Side-chain replacements in a minibinder against Thiamine S protein

The target is Thiamine S protein from Acidobacteriota.

Target sequence: MSVKVVLPTALARHTEGQKAFDSEAKDLPALIAEFDTKFPALAQNVKDENGKLRRFINVYINDEDIRFLGGDAHQFEDGDEVMLIPSIAGGSF

Starting binder: NRRRRRRIRRLRREIRRYLLENGFKSFLRRIRFGKFSLEDKKEILKEAKENLKEIKEEEDPDNEFVREWIKFVEELIKVLEELIEEEEAQ

Backbone model:
């Protein structure tokens, strides 16, 4: 099982310039944990003091906000695109 | 209003995809010189102000990325306010 993680330029500087990379993480918590070992600089910048992804960093699974799919409980599927992108326009939902 | 909500959702997706592929300065130029309507600029401004307030209340200001993002959103707000004021004065 493999997903494609996609990052904006603002975050890609912490992944050796990689704007996209493959991951075998099955859910968001596993993906965030993978950052600790694979991209420590990314982890330091996107995680809060509780080890959670900072709330202003949104996660989209195939263009759908993960919060509407179950958040941390949502299980990724093979071939999913997982986008992490900081919010500039939060939206009412 | 269903048409308005669809327009806002489309606007959010467009911005999200643009920032994925482009940097902050490029996005500010797109705001200044692109084809965003006055209505779209006002919507972006409203949501940017709400987002900035939430980030400042919830995030550690000592984190480098948090500071960098706040600075970008503040600059975006300033640009939008200038453009909206200019357009409304015409």
């Amino acid at each position: 099982m493999s997903v494609k993680v996609v990052l904006p330029t603002a975050l890609a500087r912490h992944t050796e310039g990689q704007k996209a990379f493959d991951s075998e993480a099955k859910d968001l918590p596993a993906l965030i944990a993978e950052f600790d070992t694979k991209f420590p600089a990314l982890a330091q910048n996107v995680k809060d003091e509780n080890g959670k992804l900072r709330r202003f960093i949104n996660v989209y699974i195939n263009d759908e906000d993960i919060r509407f799919l179950g958040g941390d409980a949502h299980q990724f599927e093979d071939g999913d695109e997982v986008m992490l992108i900081p919010s500039i326009a939060g939206g009412s939902f | 209003n269903r048409r308005r909500r669809r327009r806002i959702r489309r606007l959010r997706r467009e911005i999200r995809r643009y920032l994925l592929e482009n940097g902050f300065k490029s996005f500010l130029r797109r705001i200044r010189f692109g084809k965003f309507s006055l209505e779209d600029k006002k919507e972006i401004l409203k949501e940017a102000k709400e987002n900035l307030k939430e980030i400042k209340e919830e995030e550690d200001p000592d984190n480098e990325f948090v500071r960098e993002w706040i600075k970008f959103v503040e600059e975006l707000i300033k640009v939008l306010e200038e453009l909206i004021e200019e357009e409304e004065a015409q």

All structures and binding changes here are computed predictions, not laboratory measurements.

The first mutant, R16V/L20V/F65N/W69I, is likely very detrimental to binding relative to the starting design. Originally, R16 and L20 in binder helix 1 meet at target M83, while F65 and W69 in helix 4 cover target F56 and P86. Shrinking all four probably strips away too much contact, and the model cannot place the mutant reliably.

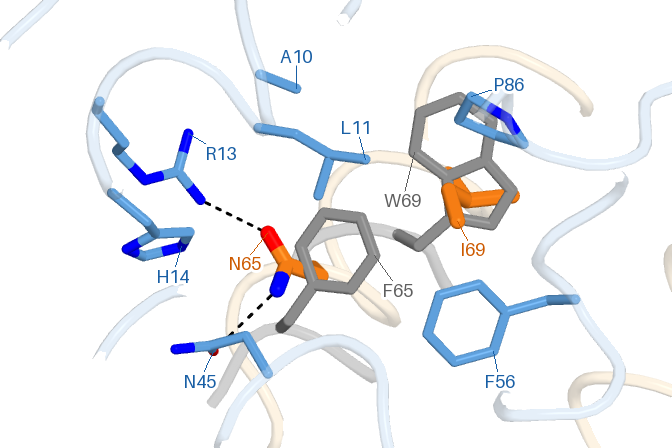
F65N and W69I near target L11, F56 and P86, with old side chains gray, new ones orange and target residues blue. In every panel, a dashed line is a polar contact in that particular model; the text goes by what most predictions agree on, which may be fewer bonds.

With L20S/A48W/E58R/E59V, the modelled association deteriorates sharply, leaving no dependable pose. Serine cannot match leucine's hydrophobic contact with target V6, L7, P8 and M83. The binder's loop also gives up the glutamates that paired with target R55 and R54.

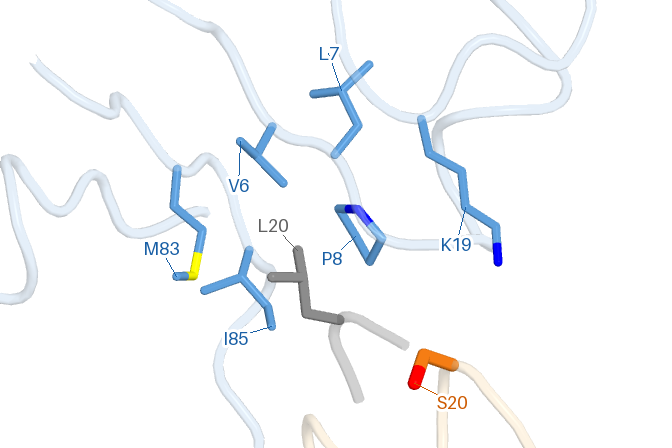
L20S, overlaid on the earlier pose, near target V6, L7, P8 and M83.

Mutant L20Y/F24R/N51E/E68Q brings a large predicted affinity loss, and its placement is uncertain too. Binder F24 had touched target A10, N51 had hydrogen-bonded to the backbone of target S87, and E68 had paired with target R13. Losing these could matter as much as the bulky tyrosine.

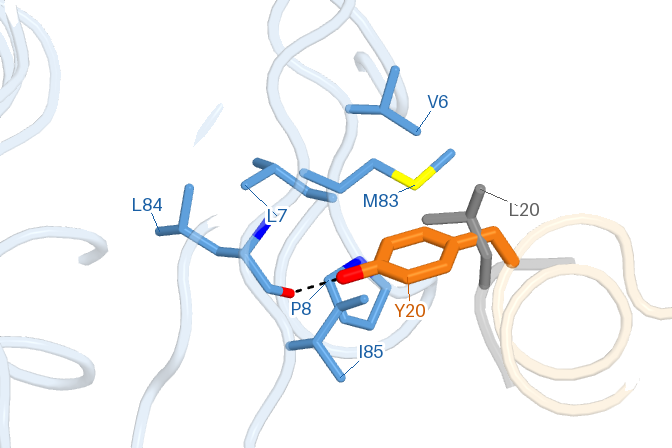
L20Y beside target V6, L7, P8 and M83.

Engineered into the starting design, R12M/E47T tightens predicted binding. In helix 1, M12 contacts target F93 where arginine touched G91. In helix 3, T47 keeps the contact with target A89, reaches F93 and forms a backbone hydrogen bond with G90. A closer hold on the target's tail may explain the gain. This mutant becomes the current lead.

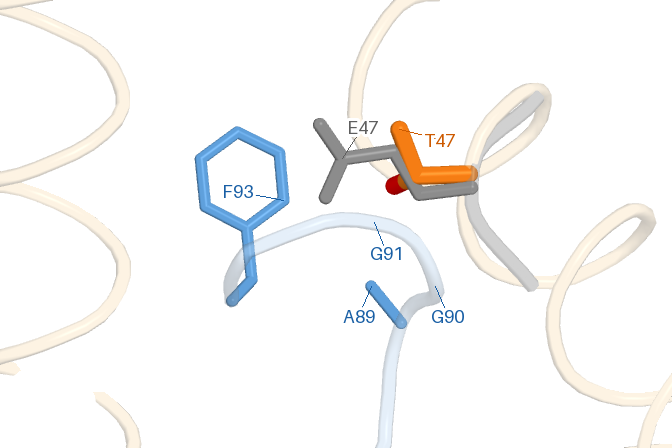
E47T beside target A89, G90 and F93.

N51M/W69F is likely detrimental to binding relative to the current lead. Both new side chains touch target F56 and I88, but neither keeps its predecessor's hydrogen bond to the backbone of target S87. Binder M12 also loses target F93.

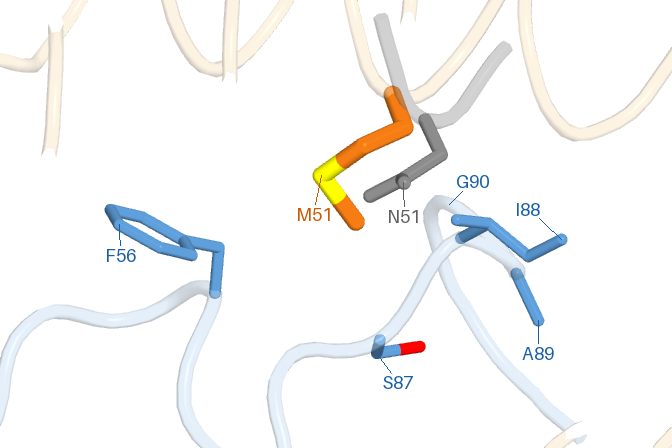
N51M among target F56, S87, I88 and G90.

With T47E/V66T/W69F, the modelled association improves, and this mutant takes over as the current lead. Binder position 47 reverts to glutamate, and T66 keeps target F56 while releasing R54. F69 trades tryptophan's hydrogen bond for contact with target I88, so that bond appears dispensable. W69F has now appeared in both a gain and a loss, so its own share is unclear.

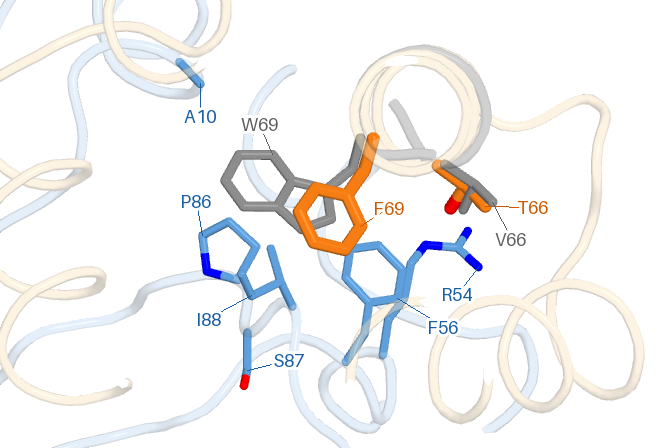
W69F and V66T near target R54, F56, P86 and I88.

Mutant E21W/F24W/I55P gives a large predicted affinity loss. W21 gains contact with target K19, W24 keeps A10 but loses P86, and P55 still touches F56. Proline may distort binder helix 3, which would fit the loss of contact between its E47 and N51 and target A89.

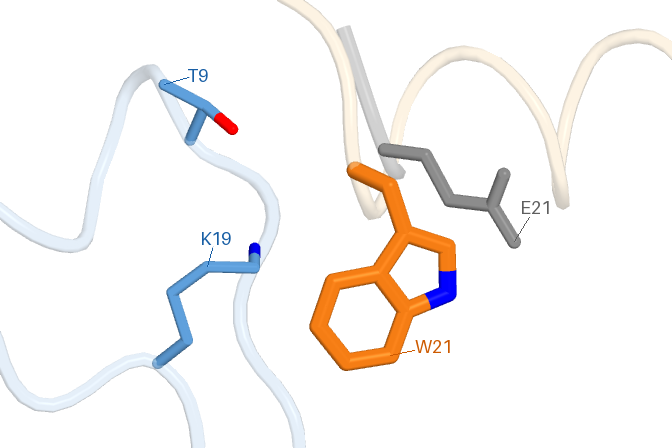
E21W near target T9 and K19.

Introduced into the current lead, R9K/A48M/F65P/E68P greatly loosens predicted binding, and no reliable pose emerges. Binder F65 had nestled among target A10, L11, F56 and I57, while E68 paired with target R13. The prolines remove both side chains and probably disrupt helix 4.

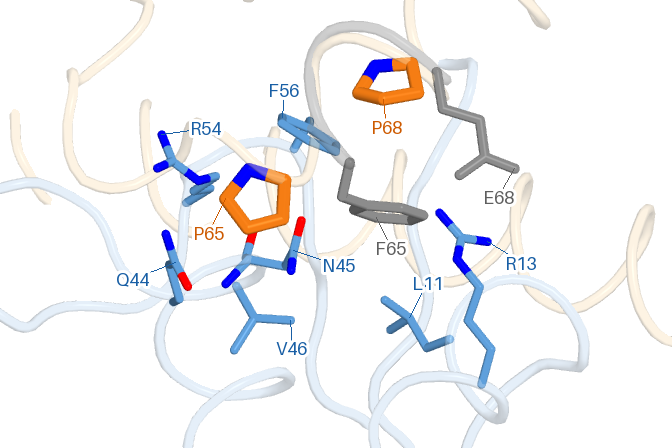
F65P and E68P, overlaid on the earlier pose, near target L11, R13 and F56.

M12V/F69V is likely unfavorable for binding. V12 keeps target F93 but loses A89. Where phenylalanine spanned target F56, P86, S87 and I88, V69 reaches only F56, suggesting that valine is too small for this surface.

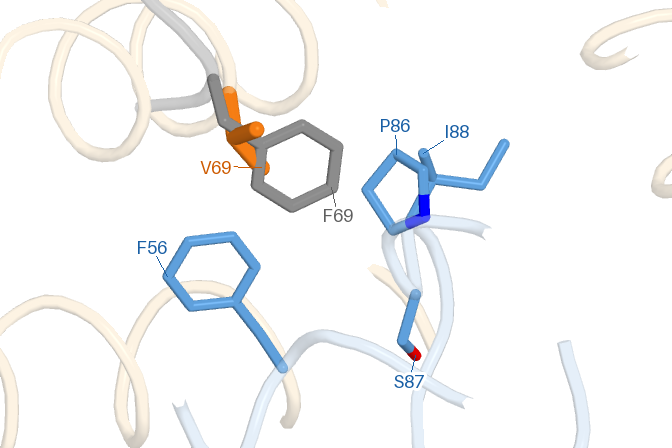
F69V facing target F56, P86, S87 and I88.

With R17E/V73G, the modelled association weakens. In helix 1, a salt bridge to target D63 gives way to a glutamate near that same negative charge. Binder position 73 has no steady target contact either way, though glycine could destabilize helix 4.

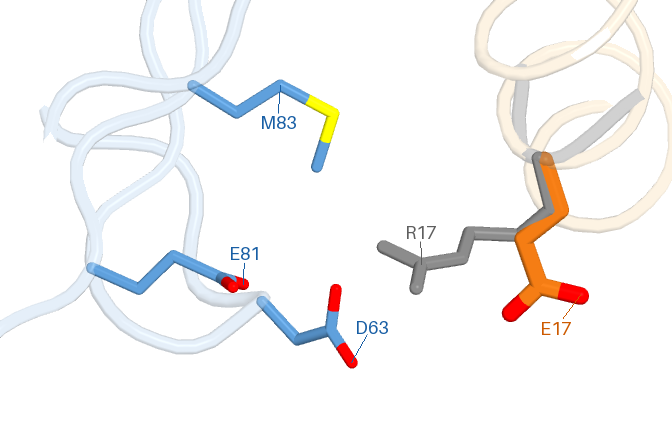
R17E near target D63 and E81.

Mutant E58K/E68K/F69I shows a large predicted affinity loss. The lysines face target R55 and R13, turning salt bridges into likely repulsions. I69 keeps target F56 and P86 but, like valine, falls short of S87 and I88.

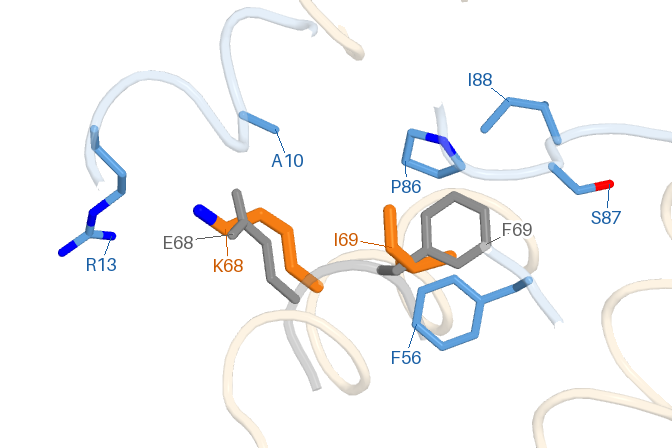
F69I and E68K near target R13, F56 and P86.

Built into the current lead, E21D/E47G/N51M/I55V tightens predicted binding, and all four replacements are carried forward. D21 forms a hydrogen bond involving the backbone with target T9, which glutamate only grazed, and V55 keeps target F56. G47 gives up contact with target A89 and F93 for a backbone hydrogen bond with G90. M51 exchanges asparagine's hydrogen bonds for broad contact with target F56 and S87 through G90. N51M was earlier part of a loss, so its value may depend on its neighbors.

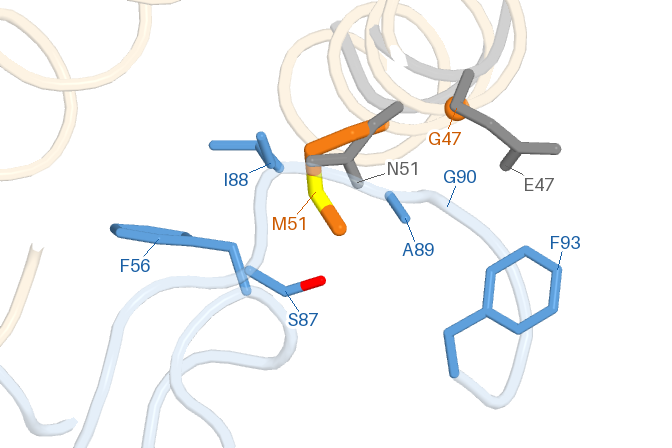
N51M and E47G along target F56 and S87 through G90.

L20K/A48Q is likely harmful to binding relative to the current lead. K20 keeps the backbone interactions but loses target L7 and brings charge to a hydrophobic patch. Q48 hydrogen-bonds to the backbone of target I88, as alanine's main chain did, but its bulk may be why binder M51 loses target I88 and G90.

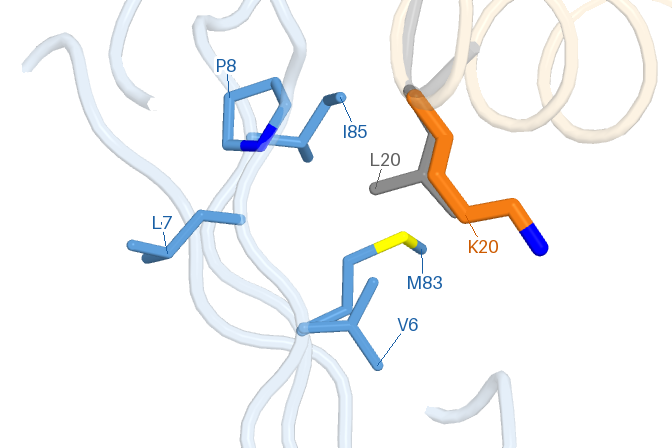
L20K beside target V6, L7 and M83.

With R17M/L20K/N22R/P61L, the modelled association deteriorates greatly. M17 touches target M83 but forfeits the salt bridges to D63 and E81, and K20 again loses target L7. In the binder's loops, R22 drops a hydrogen bond to target T9, while position 61 still makes no steady contact.

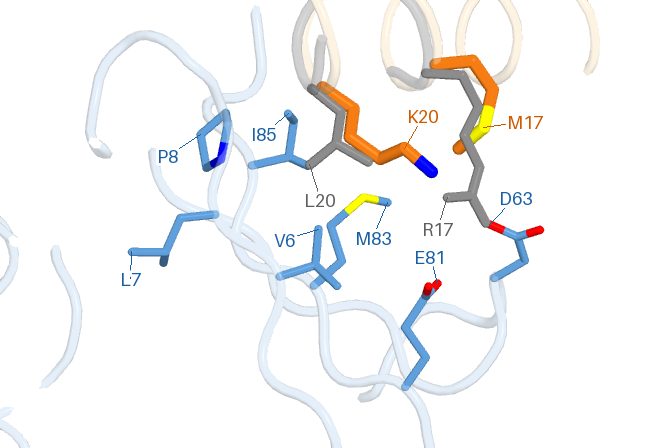
L20K and R17M near target L7, D63, E81 and M83.

Mutant R16K/I44Y/N63H/T66N suffers a large predicted affinity loss and cannot be placed with confidence. Binder R16 had hydrogen-bonded to target Y60 and lain against I85, a role that lysine's charge alone may not fill. Binder N63 had bonded to the backbone of target Q44, and T66 had touched F56, so the cause remains open.

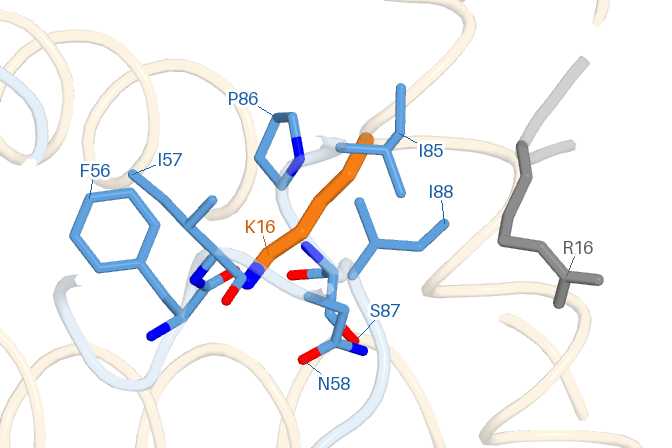
R16K, overlaid on the earlier pose, with target F56, I85 and P86.

Engineered into the current lead, A48Q/V73A greatly loosens predicted binding. Q48 only brushes target S87 through A89, alanine's backbone bond with I88 disappears, and binder M51 again loses target I88 and G90. Glutamine may crowd the tail. A73, like valine, makes no steady target contact, so any effect it has is probably indirect.

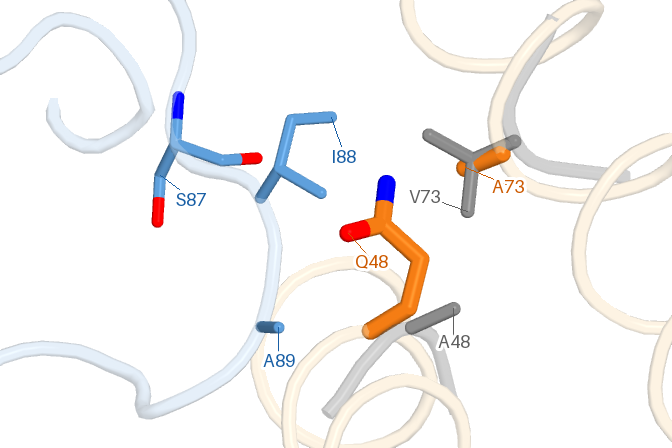
A48Q and V73A near target S87, I88 and A89.

L19W/E58D/F72M is likely detrimental to binding. W19 in helix 1 rests on target P8, I85, P86 and I88, which leucine only skimmed, but binder L20 loses target V6 and its main-chain bond to T9. D58 retains the salt bridge to target R55, while M72 nearly loses I88. Added contact at one position may displace others.

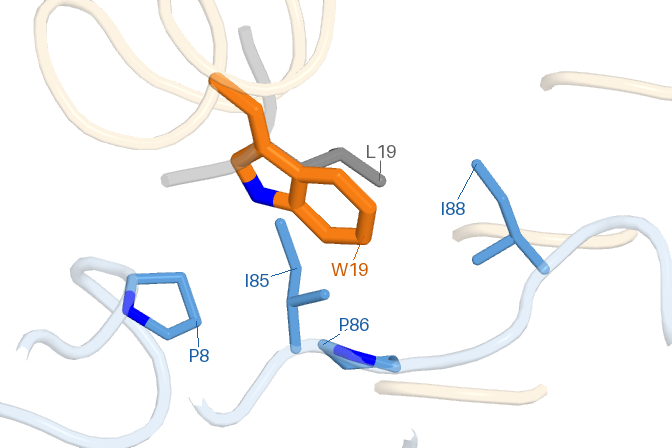
L19W against target P8, I85, P86 and I88.

With R13K/E43Q, the modelled association holds about steady. Binder K13 forms a salt bridge with target D63, which arginine hardly reached, and position 43 remains without steady contact. The new bridge brings no evident benefit, and the current lead stays.

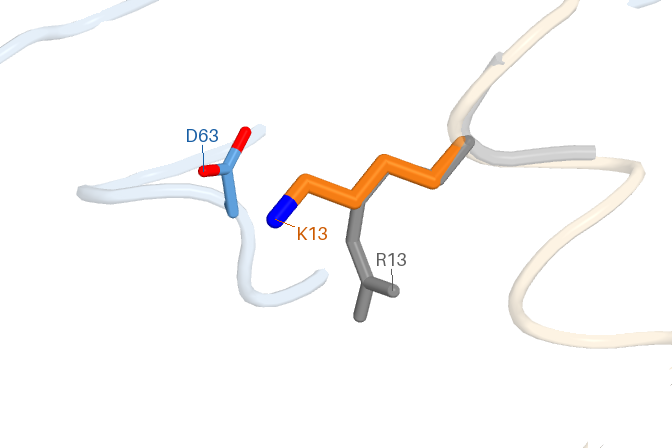
R13K near target D63.

The best design overall carries R12M, E21D, E47G, N51M, I55V, V66T and W69F. It is predicted to bind far better than the start, with a confidently modelled interface.

Final binder: NRRRRRRIRRLMREIRRYLLDNGFKSFLRRIRFGKFSLEDKKEILKGAKEMLKEVKEEEDPDNEFTREFIKFVEELIKVLEELIEEEEAQ

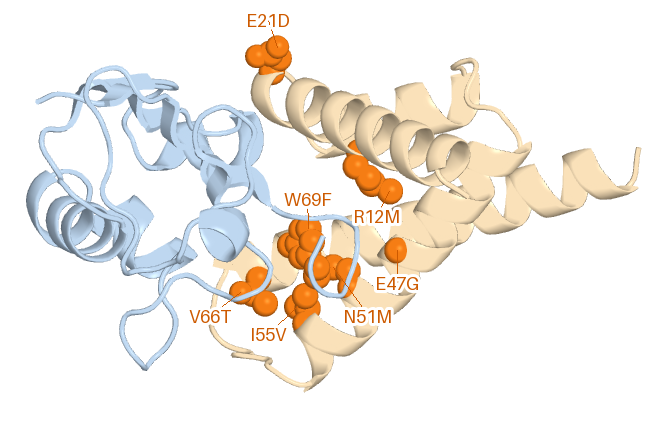
The final complex, with the target pale blue, the binder pale orange and side chains that differ from the start as orange spheres.

Because the replacements came in groups, preferences at single positions are inferences. The predictions favor hydrophobic cover for target F56 and P86 through I88, supplied by binder M51, V55 and the aromatic F65, F69 and F72. They also favor binder L20 against target V6, L7 and M83, and small residues at binder positions 47 and 48, where the main chain pairs with the target's tail.

Around this core, the predictions favor binder R16 against target Y60 and I85, R17 opposite target D63 and E81, and glutamates at binder positions 58 and 68 opposite target R55 and R13. They disfavor reversing these charges, placing prolines in the contacting helices, shrinking binder position 69 to valine or isoleucine, putting polar side chains at position 20, and enlarging position 48.